Side-chain swaps in a nanobody against a DUF3806 protein

The target is a DUF3806 domain-containing protein from Agarivorans.

Target sequence: MDAKEFTELMQNSAKDAVLFAKEEYQIELDFSLNSIADIDKIIAQLSIQALDDKALFTYSFLLGSYLGEVYIQSYNGHWLYEEETEDEPPQTFVVDGDKTFAFPSKIYHSLVGTEEHSINEYFEKIAEQTSVQ

Starting nanobody: QVQLAESGGGLVQPGGSLRLSCSASGGDLIIYVMGWYRQAPGKQRELVASIFMVATRKTNYADSVKGRFTISRDNVEKRVYLEMNNLKPEDTAVYYCNAETPLRDYWGQGTQVTVSS

The two are predicted to dock like this:
């Protein structure tokens, strides 16, 4: 998949996240930094459910694409897809200069309860680091 | 709305092979997972095989079909295939194509597979 195709996929997935939040939870996502707190609300709702591996992947990709689009619109950067190798699974990143963010992975760990901090706290830390430069 | 079109079912002898095909068209939402479920008379519908349509190509198989069935996908078109080898009478069922989006699942009309002498 070339870079343009992957970028379009991630942008469309983020639009799907907006529709998902509205239809399932009556939450209006607007791609603002303020909307990141609403992602934590959605994760809390999804975490109550017994999610199988398909659901975990789907929601991780869906919500992770939204986080990445919020980042890119608020700061800068681009999507990067690293193909599967013998040693590594395929990976999805936002790259902003020398910074790299694995937003789908962050959502996954939040859903399975292995993350200590909320997504909103994670973005607050990003904002501190980006503003200080 | 997503529409699913299935093909490839039929009657085969034990030990035979069939190839099912399913194509997805329409709809505005990204399809994240496609796969095949089956339902024999008097039994519950069960997963046969599934494949991720985005990012990864990870597959999942019911234990009863591992090593005999292979799911694959077309990277360009929204299409999946189920290669069924070494078919057994217990594989007799209606096979349904399934497509998953974040909001809802879509189902094909089903195609009959009959394994009998």
């Amino acid at each position: 998949m070339d870079a343009k195709e992957f970028t379009e996929l991630m942008q469309n997935s983020a639009k799907d996240a907006v529709l998902f939040a509205k239809e399932e939870y009556q939450i209006e996502l607007d791609f603002s930094l303020n909307s990141i707190a609403d992602i934590d609300k959605i994760i809390a709702q999804l975490s109550i459910q017994a999610l199988d591996d398909k659901a975990l992947f789907t929601y991780s990709f869906l919500l992770g694409s939204y986080l990445g689009e919020v980042y890119i619109q608020s700061y800068n950067g681009h999507w990067l897809y690293e193909e599967e190798t013998e040693d590594e699974p395929p990976q999805t990143f936002v790259v902003d200069g020398d910074k790299t963010f694995a937003f789908p992975s962050k959502i996954y760990h939040s859903l399975v309860g292995t993350e200590e901090h909320s997504i909103n706290e994670y973005f607050e830390k990003i904002a501190e680091q980006t503003s200080v430069q | 709305q997503v529409q699913l079109a299935e093909s490839g079912g039929g009657l085969v002898q034990p030990g035979g092979s069939l190839r099912l095909s399913c194509s997805a068209s329409g709809g505005d939402l990204i399809i994240y997972v496609m796969g095949w479920y089956r339902q024999a008379p008097g039994k519950q519908r069960e997963l046969v095989a599934s494949i991720f349509m985005v990012a990864t190509r990870k597959t999942n198989y019911a234990d009863s079909v591992k090593g005999r069935f292979t799911i694959s996908r077309d990277n360009v078109e929204k299409r999946v295939y189920l290669e069924m080898n070494n078919l057994k009478p217990e594989d007799t069922a209606v096979y349904y194509c399934n497509a998953e989006t974040p909001l809802r699942d879509y189902w094909g009309q089903g195609t009959q597979v009959t394994v009998s002498s």

Every structure and binding outcome here comes from computer prediction rather than measurement.

We begin with P102→D in the nanobody's CDR3 loop, a design predicted to bind far worse than the start. The proline rests against the target's F20 and L62, and with aspartate the complex cannot be modelled reliably. A charge probably sits badly among such greasy side chains. The starting sequence remains the incumbent, our best design so far and the base for the next swap.

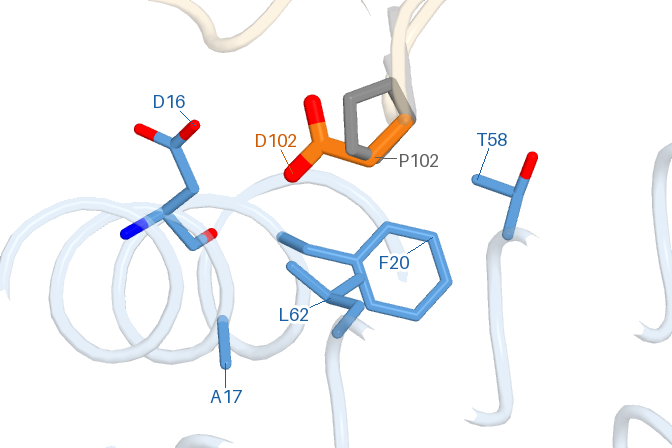
P102→D near target D16, F20, T58 and L62, with the old side chain gray, the new one orange and target residues blue. The close-ups each come from a single predicted structure, whose polar contacts are dashed; a bond that most other predictions lack is treated as absent in the text.

Next comes I30→V/A55→Y, in CDR1 and CDR2, which outperforms the start in silico. Valine keeps the isoleucine's contacts with target L9, N12 and S13 and its backbone hydrogen bond to D16, though it stops packing against D16. Tyrosine meets target F57 and F61, as alanine does, but gives up a backbone hydrogen bond to Y81. A ring may cover those phenylalanines better than a methyl group, although we cannot divide the credit. Both swaps carry forward.

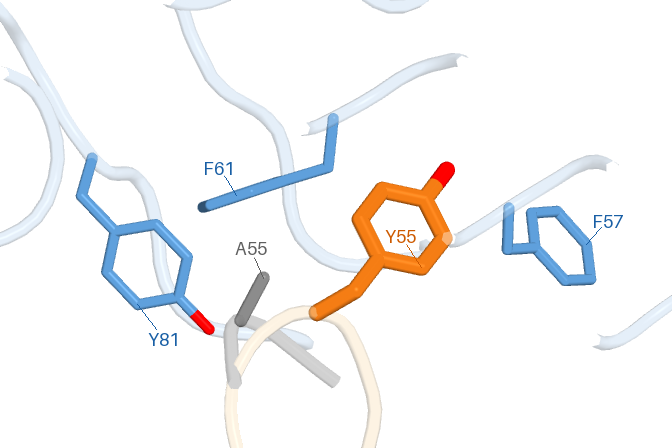
A55→Y beside target F57, F61 and Y81.

With V30→Y, predicted binding falls far below the new incumbent's. The valine lies along a target helix, against L9, N12 and S13, while the tyrosine design finds no convincing placement. A spot that accepts valine and isoleucine may simply lack room for a ring.

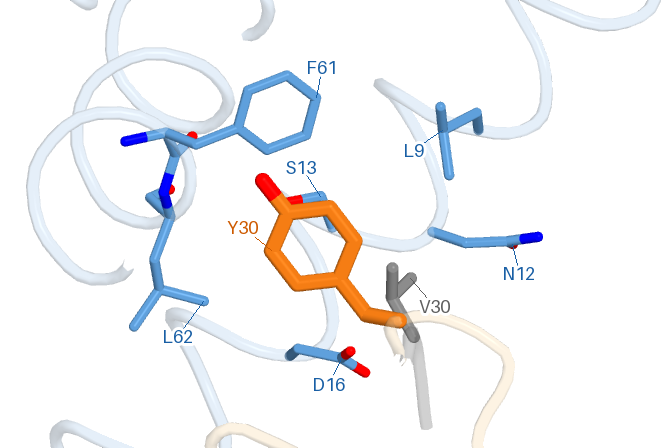
V30→Y laid onto the earlier design's pose, by target L9, N12, S13 and D16.

The pair L29→F/T56→Q, in CDR1 and CDR2, underperforms badly in silico. The leucine only grazes target D16 and L19, and the threonine only grazes E84 and P90. Phenylalanine now packs against the first two and glutamine against P90, while the nanobody's L103 trades target L19 for E24. These contacts do not clearly explain so large a drop.

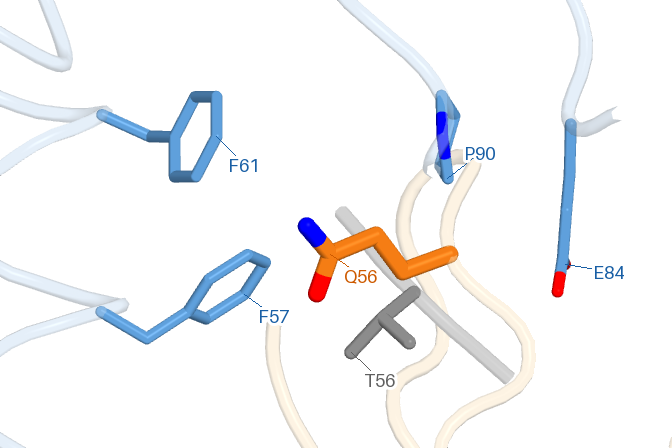
T56→Q with target F57, F61, E84 and P90.

Now take F52→Y in CDR2, which is predicted to bind better. Either ring lies against target K54 and F57, and the added hydroxyl shows no hydrogen bond to the target. The differences appear elsewhere: the nanobody's Y32 gains contact with target F57 and a hydrogen bond to the backbone of L62, while its L103 leaves target E23. The benefit may therefore be indirect, through how the loops settle. Y52 joins the incumbent.

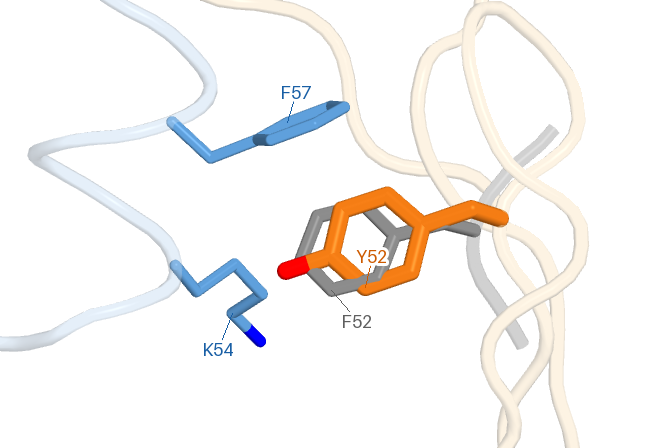
F52→Y next to target K54 and F57.

In CDR3, P102→G/L103→R gives much worse predicted binding. Proline presses against target T58 and L62, which glycine merely brushes. Arginine keeps the leucine's contacts with target L19 and F20 and adds a salt bridge to E23. Losing proline's packing and stiffness could outweigh that bridge, though either swap may contribute.

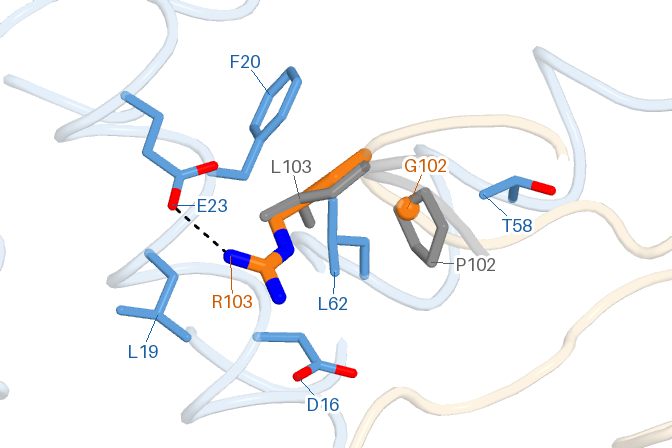
P102→G/L103→R among target L19, F20, E23, T58 and L62.

The design T56→H/L103→K underperforms the incumbent by a wide margin in silico. Beforehand, the threonine touches target F57 and the leucine touches L19 and F20. Afterward, there is no trustworthy complex to inspect. A bulkier CDR2 residue or a charge on that hydrophobic patch might be responsible.

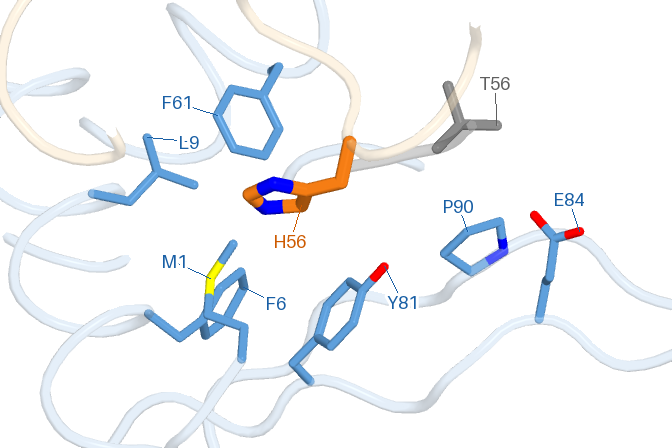
T56→H with target F61, Y81, E84 and P90.

Moving to CDR1, V33→D is predicted to bind far worse. Valine packs against target K54, and aspartate keeps that contact while adding a salt bridge. However, the nanobody's Y32 loses its bond to target L62, and its Y55 loses target F6 and L9. A carboxylate is costly to strip of water, and pairing it with a lysine already engaged by the nanobody's E100 may not repay that cost.

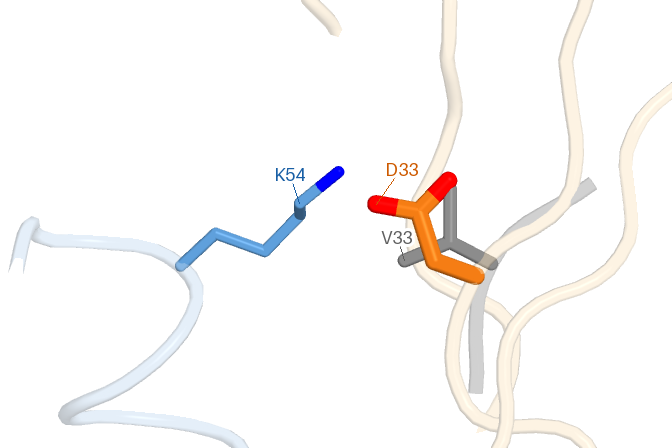
V33→D beside target K54.

Combining Y32→F/R104→K, in CDR1 and CDR3, sharply lowers predicted binding. Without its hydroxyl, the ring loses hydrogen bonds to target S13 and the L62 backbone, and it also leaves F61 while keeping F57 and T58. Lysine drops the arginine's salt bridge to target E23 and finds no lasting partner. Both swaps look conservative, yet each removes interactions, and we cannot tell which matters more.

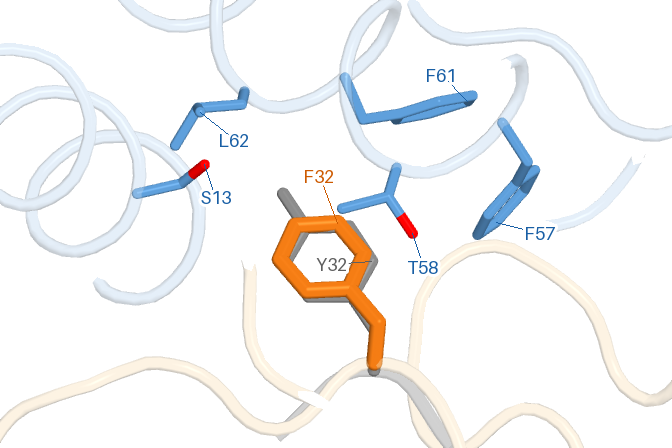
Y32→F amid target S13, F57, T58, F61 and L62.

Then we have Y55→H/E100→L, in CDR2 and CDR3, which heavily underperforms in silico. Histidine stays on target F57 and F61 and forms hydrogen bonds with Y81, P90 and T92, but sheds the tyrosine's contacts with F6, L9 and M10. Leucine still touches target K54 but cannot replace the glutamate's salt bridge. The new hydrogen bonds apparently fail to make up for the lost packing, the lost charge pair, or both.

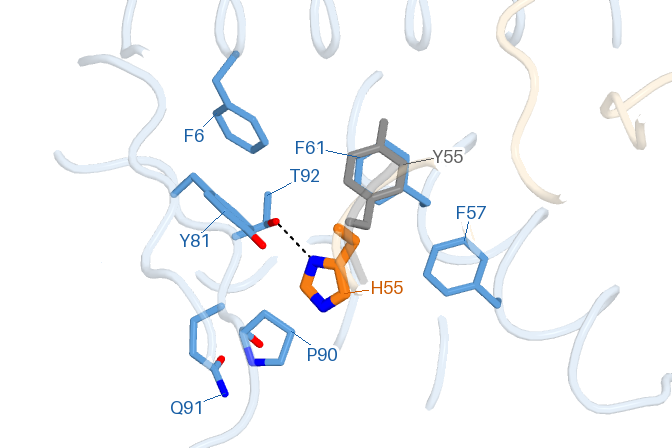
Y55→H with target F57, F61, Y81, P90, Q91 and T92.

For the CDR3 neighbours L103→W/R104→K, the prediction is much worse binding. The incumbent has leucine on target L19 and F20 and arginine paired with E23, whereas this design yields no dependable arrangement. Tryptophan may be too large, and this is the second setback involving lysine at 104, but neither swap is tested alone.

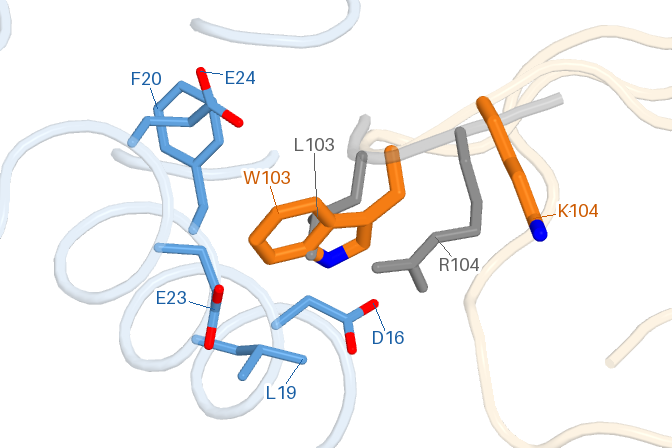
L103→W/R104→K near target L19, F20, E23 and E24.

Our next design, V33→F/L103→I in CDR1 and CDR3, outperforms the incumbent in silico. Phenylalanine keeps the valine's contact with target K54 and reaches F57 too. Isoleucine holds target L19 and F20 and adds D16. Nearby, the nanobody's V54 gains target F57 and F61, and its Y55 recovers the backbone bond to target Y81 while leaving F6 and L9. Fuller packing around the target's phenylalanines is a plausible explanation, and the two swaps go forward together.

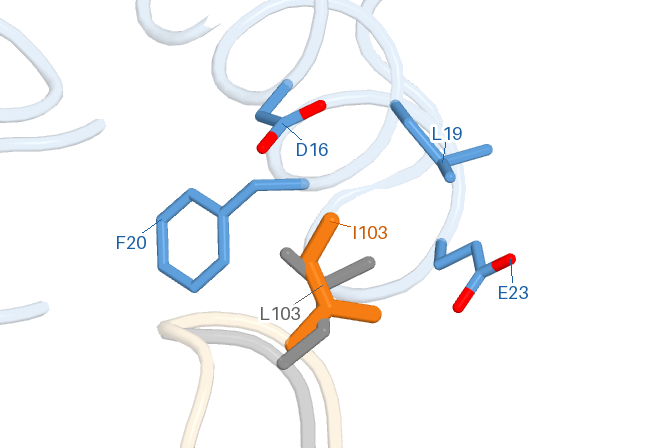
L103→I alongside target D16, L19, F20 and E23.

From there, F33→Y/P102→R is predicted to bind far worse. Tyrosine retains target K54 but loses F57. Arginine leaves target T58, keeps L62, reaches F20 and forms a salt bridge with D16. The nanobody shifts as a whole, and its V30 and Y32 lose their hydrogen bonds to target D16 and S13. Accommodating the long arginine may pull CDR1 out of place.

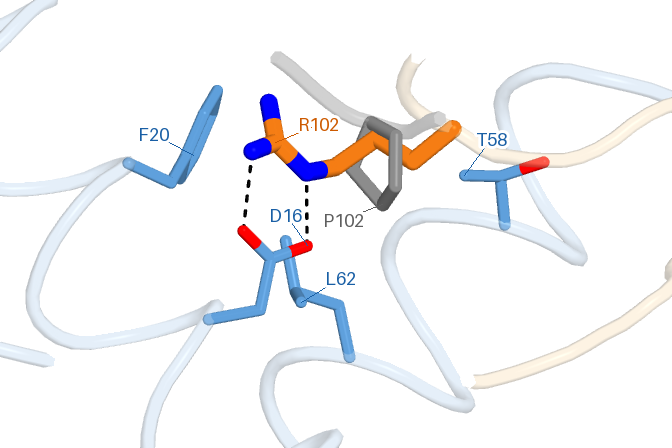
P102→R with target D16, F20, T58 and L62.

Within CDR1, L29→P/Y32→E falls well short of the incumbent in silico. Position 29 makes only glancing contact either way. Glutamate hydrogen-bonds to target T58 but gives up the tyrosine's bond to S13 and its packing on F61, and the nanobody's V54 comes off target F57 and F61. A charge probably suits this aromatic surface poorly, though proline could also distort the loop.

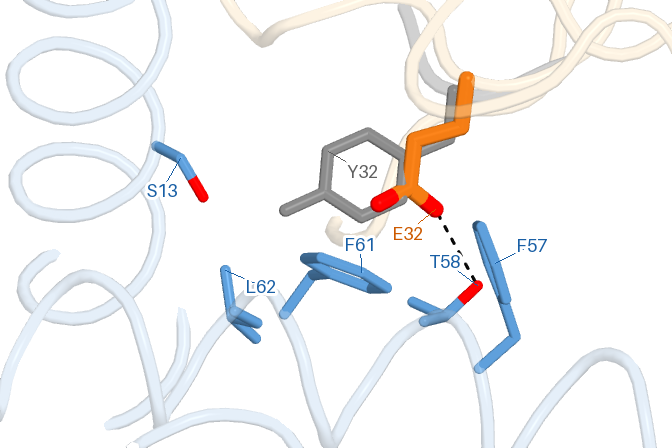
Y32→E near target S13, F57, T58 and F61.

The single swap I103→S makes predicted binding much worse. Isoleucine covers target D16, L19 and F20, whereas serine just skims E23 and E24. With no second swap to confuse matters, this suggests the position needs enough hydrophobic bulk to reach that helix.

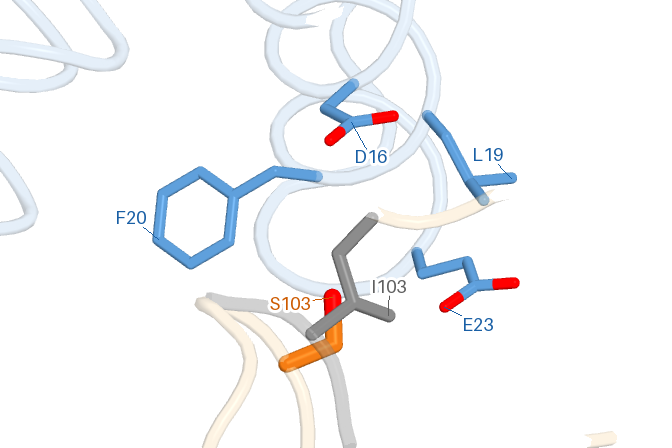
I103→S by target D16, L19, F20 and E23.

Back in CDR2, V54→A/Y55→I roughly ties the incumbent in silico. Alanine keeps target F61 but loses the valine's contacts with L9 and F57. Isoleucine preserves the tyrosine's packing on target F57 and F61 and its backbone bond to Y81, exchanging the P90 contacts for packing on F6 and Y81. Gains and losses may cancel, and the incumbent stays.

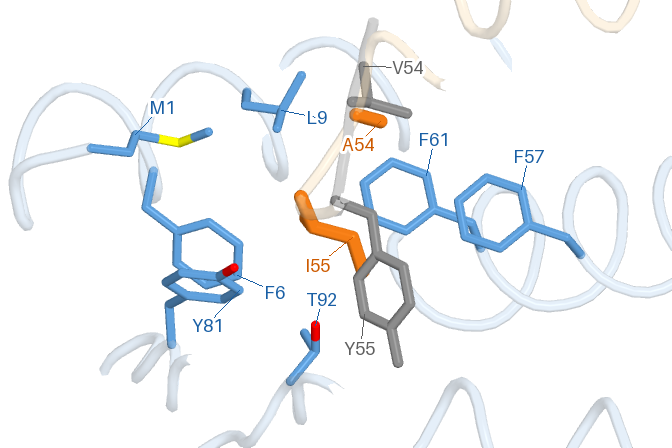
V54→A/Y55→I among target F6, L9, F57, F61 and Y81.

With Y32→I, predicted binding is about unchanged. Isoleucine cannot make the tyrosine's hydrogen bond to target S13, but it keeps T58 and F61 and adds F57, while the nanobody's V30 regains contact with target S13. The hydroxyl thus seems dispensable here, provided the packing survives. Tyrosine remains in the incumbent.

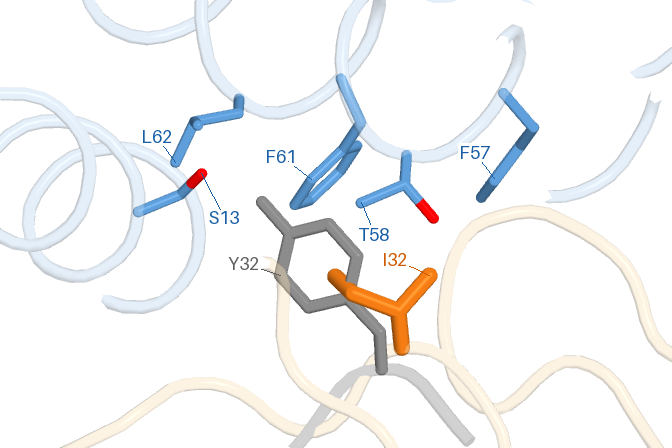
Y32→I with target S13, F57, T58 and F61.

In CDR3, P102→Q strongly underperforms in silico. Glutamine keeps the proline's contacts with target T58 and L62, adds Y59 and hydrogen-bonds to T58. Yet the nanobody's F33 loses target F57, its V54 loses target F61, and its Y55 loses the bond to the target's P90 backbone. Proline's value may lie in holding a loop shape that lets the rest of the interface fit.

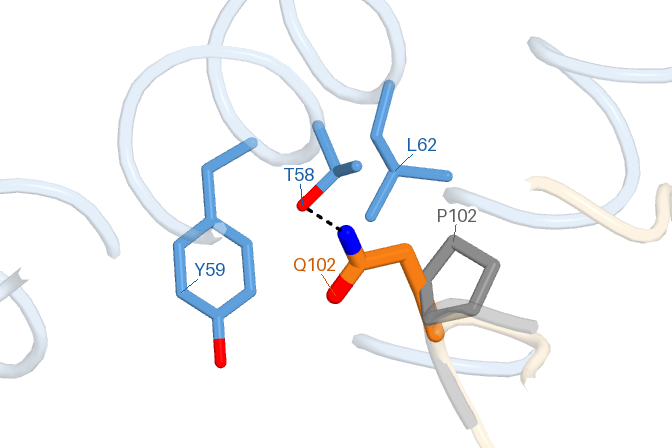
P102→Q beside target T58, Y59 and L62.

The best design overall is therefore I30→V/V33→F/F52→Y/A55→Y/L103→I. It is predicted to bind far better than the start, and its interface is modelled with confidence.

Final nanobody: QVQLAESGGGLVQPGGSLRLSCSASGGDLVIYFMGWYRQAPGKQRELVASIYMVYTRKTNYADSVKGRFTISRDNVEKRVYLEMNNLKPEDTAVYYCNAETPIRDYWGQGTQVTVSS

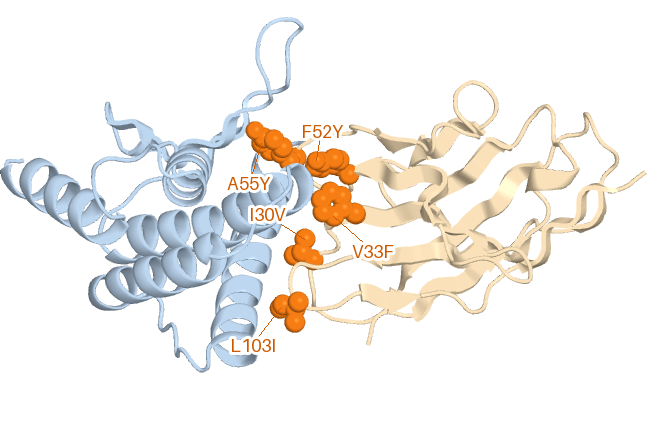
The whole final complex, with the target pale blue, the nanobody pale orange and the side chains that differ from the start as orange spheres.

So what does this target want? The predictions favor hydrophobic cover over its F57 and F61, supplied by the nanobody's Y32, F33, Y52, V54 and Y55. Tyrosine is preferred to phenylalanine at 52, the only gain traced to a single swap. Rings are not required throughout, since isoleucine does about as well at 32, and at 55 when paired with alanine at 54. Around that core, the models favor a compact branched residue at nanobody position 30 against target L9 and N12, proline at 102 against target T58 and L62, and isoleucine or leucine at 103 against target L19 and F20. The best design also keeps two salt bridges, from its E100 to target K54 and from its R104 to target E23.

The predictions argue against a large ring at nanobody position 30, aspartate at 33, serine at 103 and every tested replacement for proline at 102. With less certainty, because the swaps come in pairs, they also discourage a charge at 32 or 103 and the loss of either salt bridge. Above all, they favor preserving the hydrophobic fit, since each swap that brings its own new salt bridge belongs to a design predicted to bind far worse.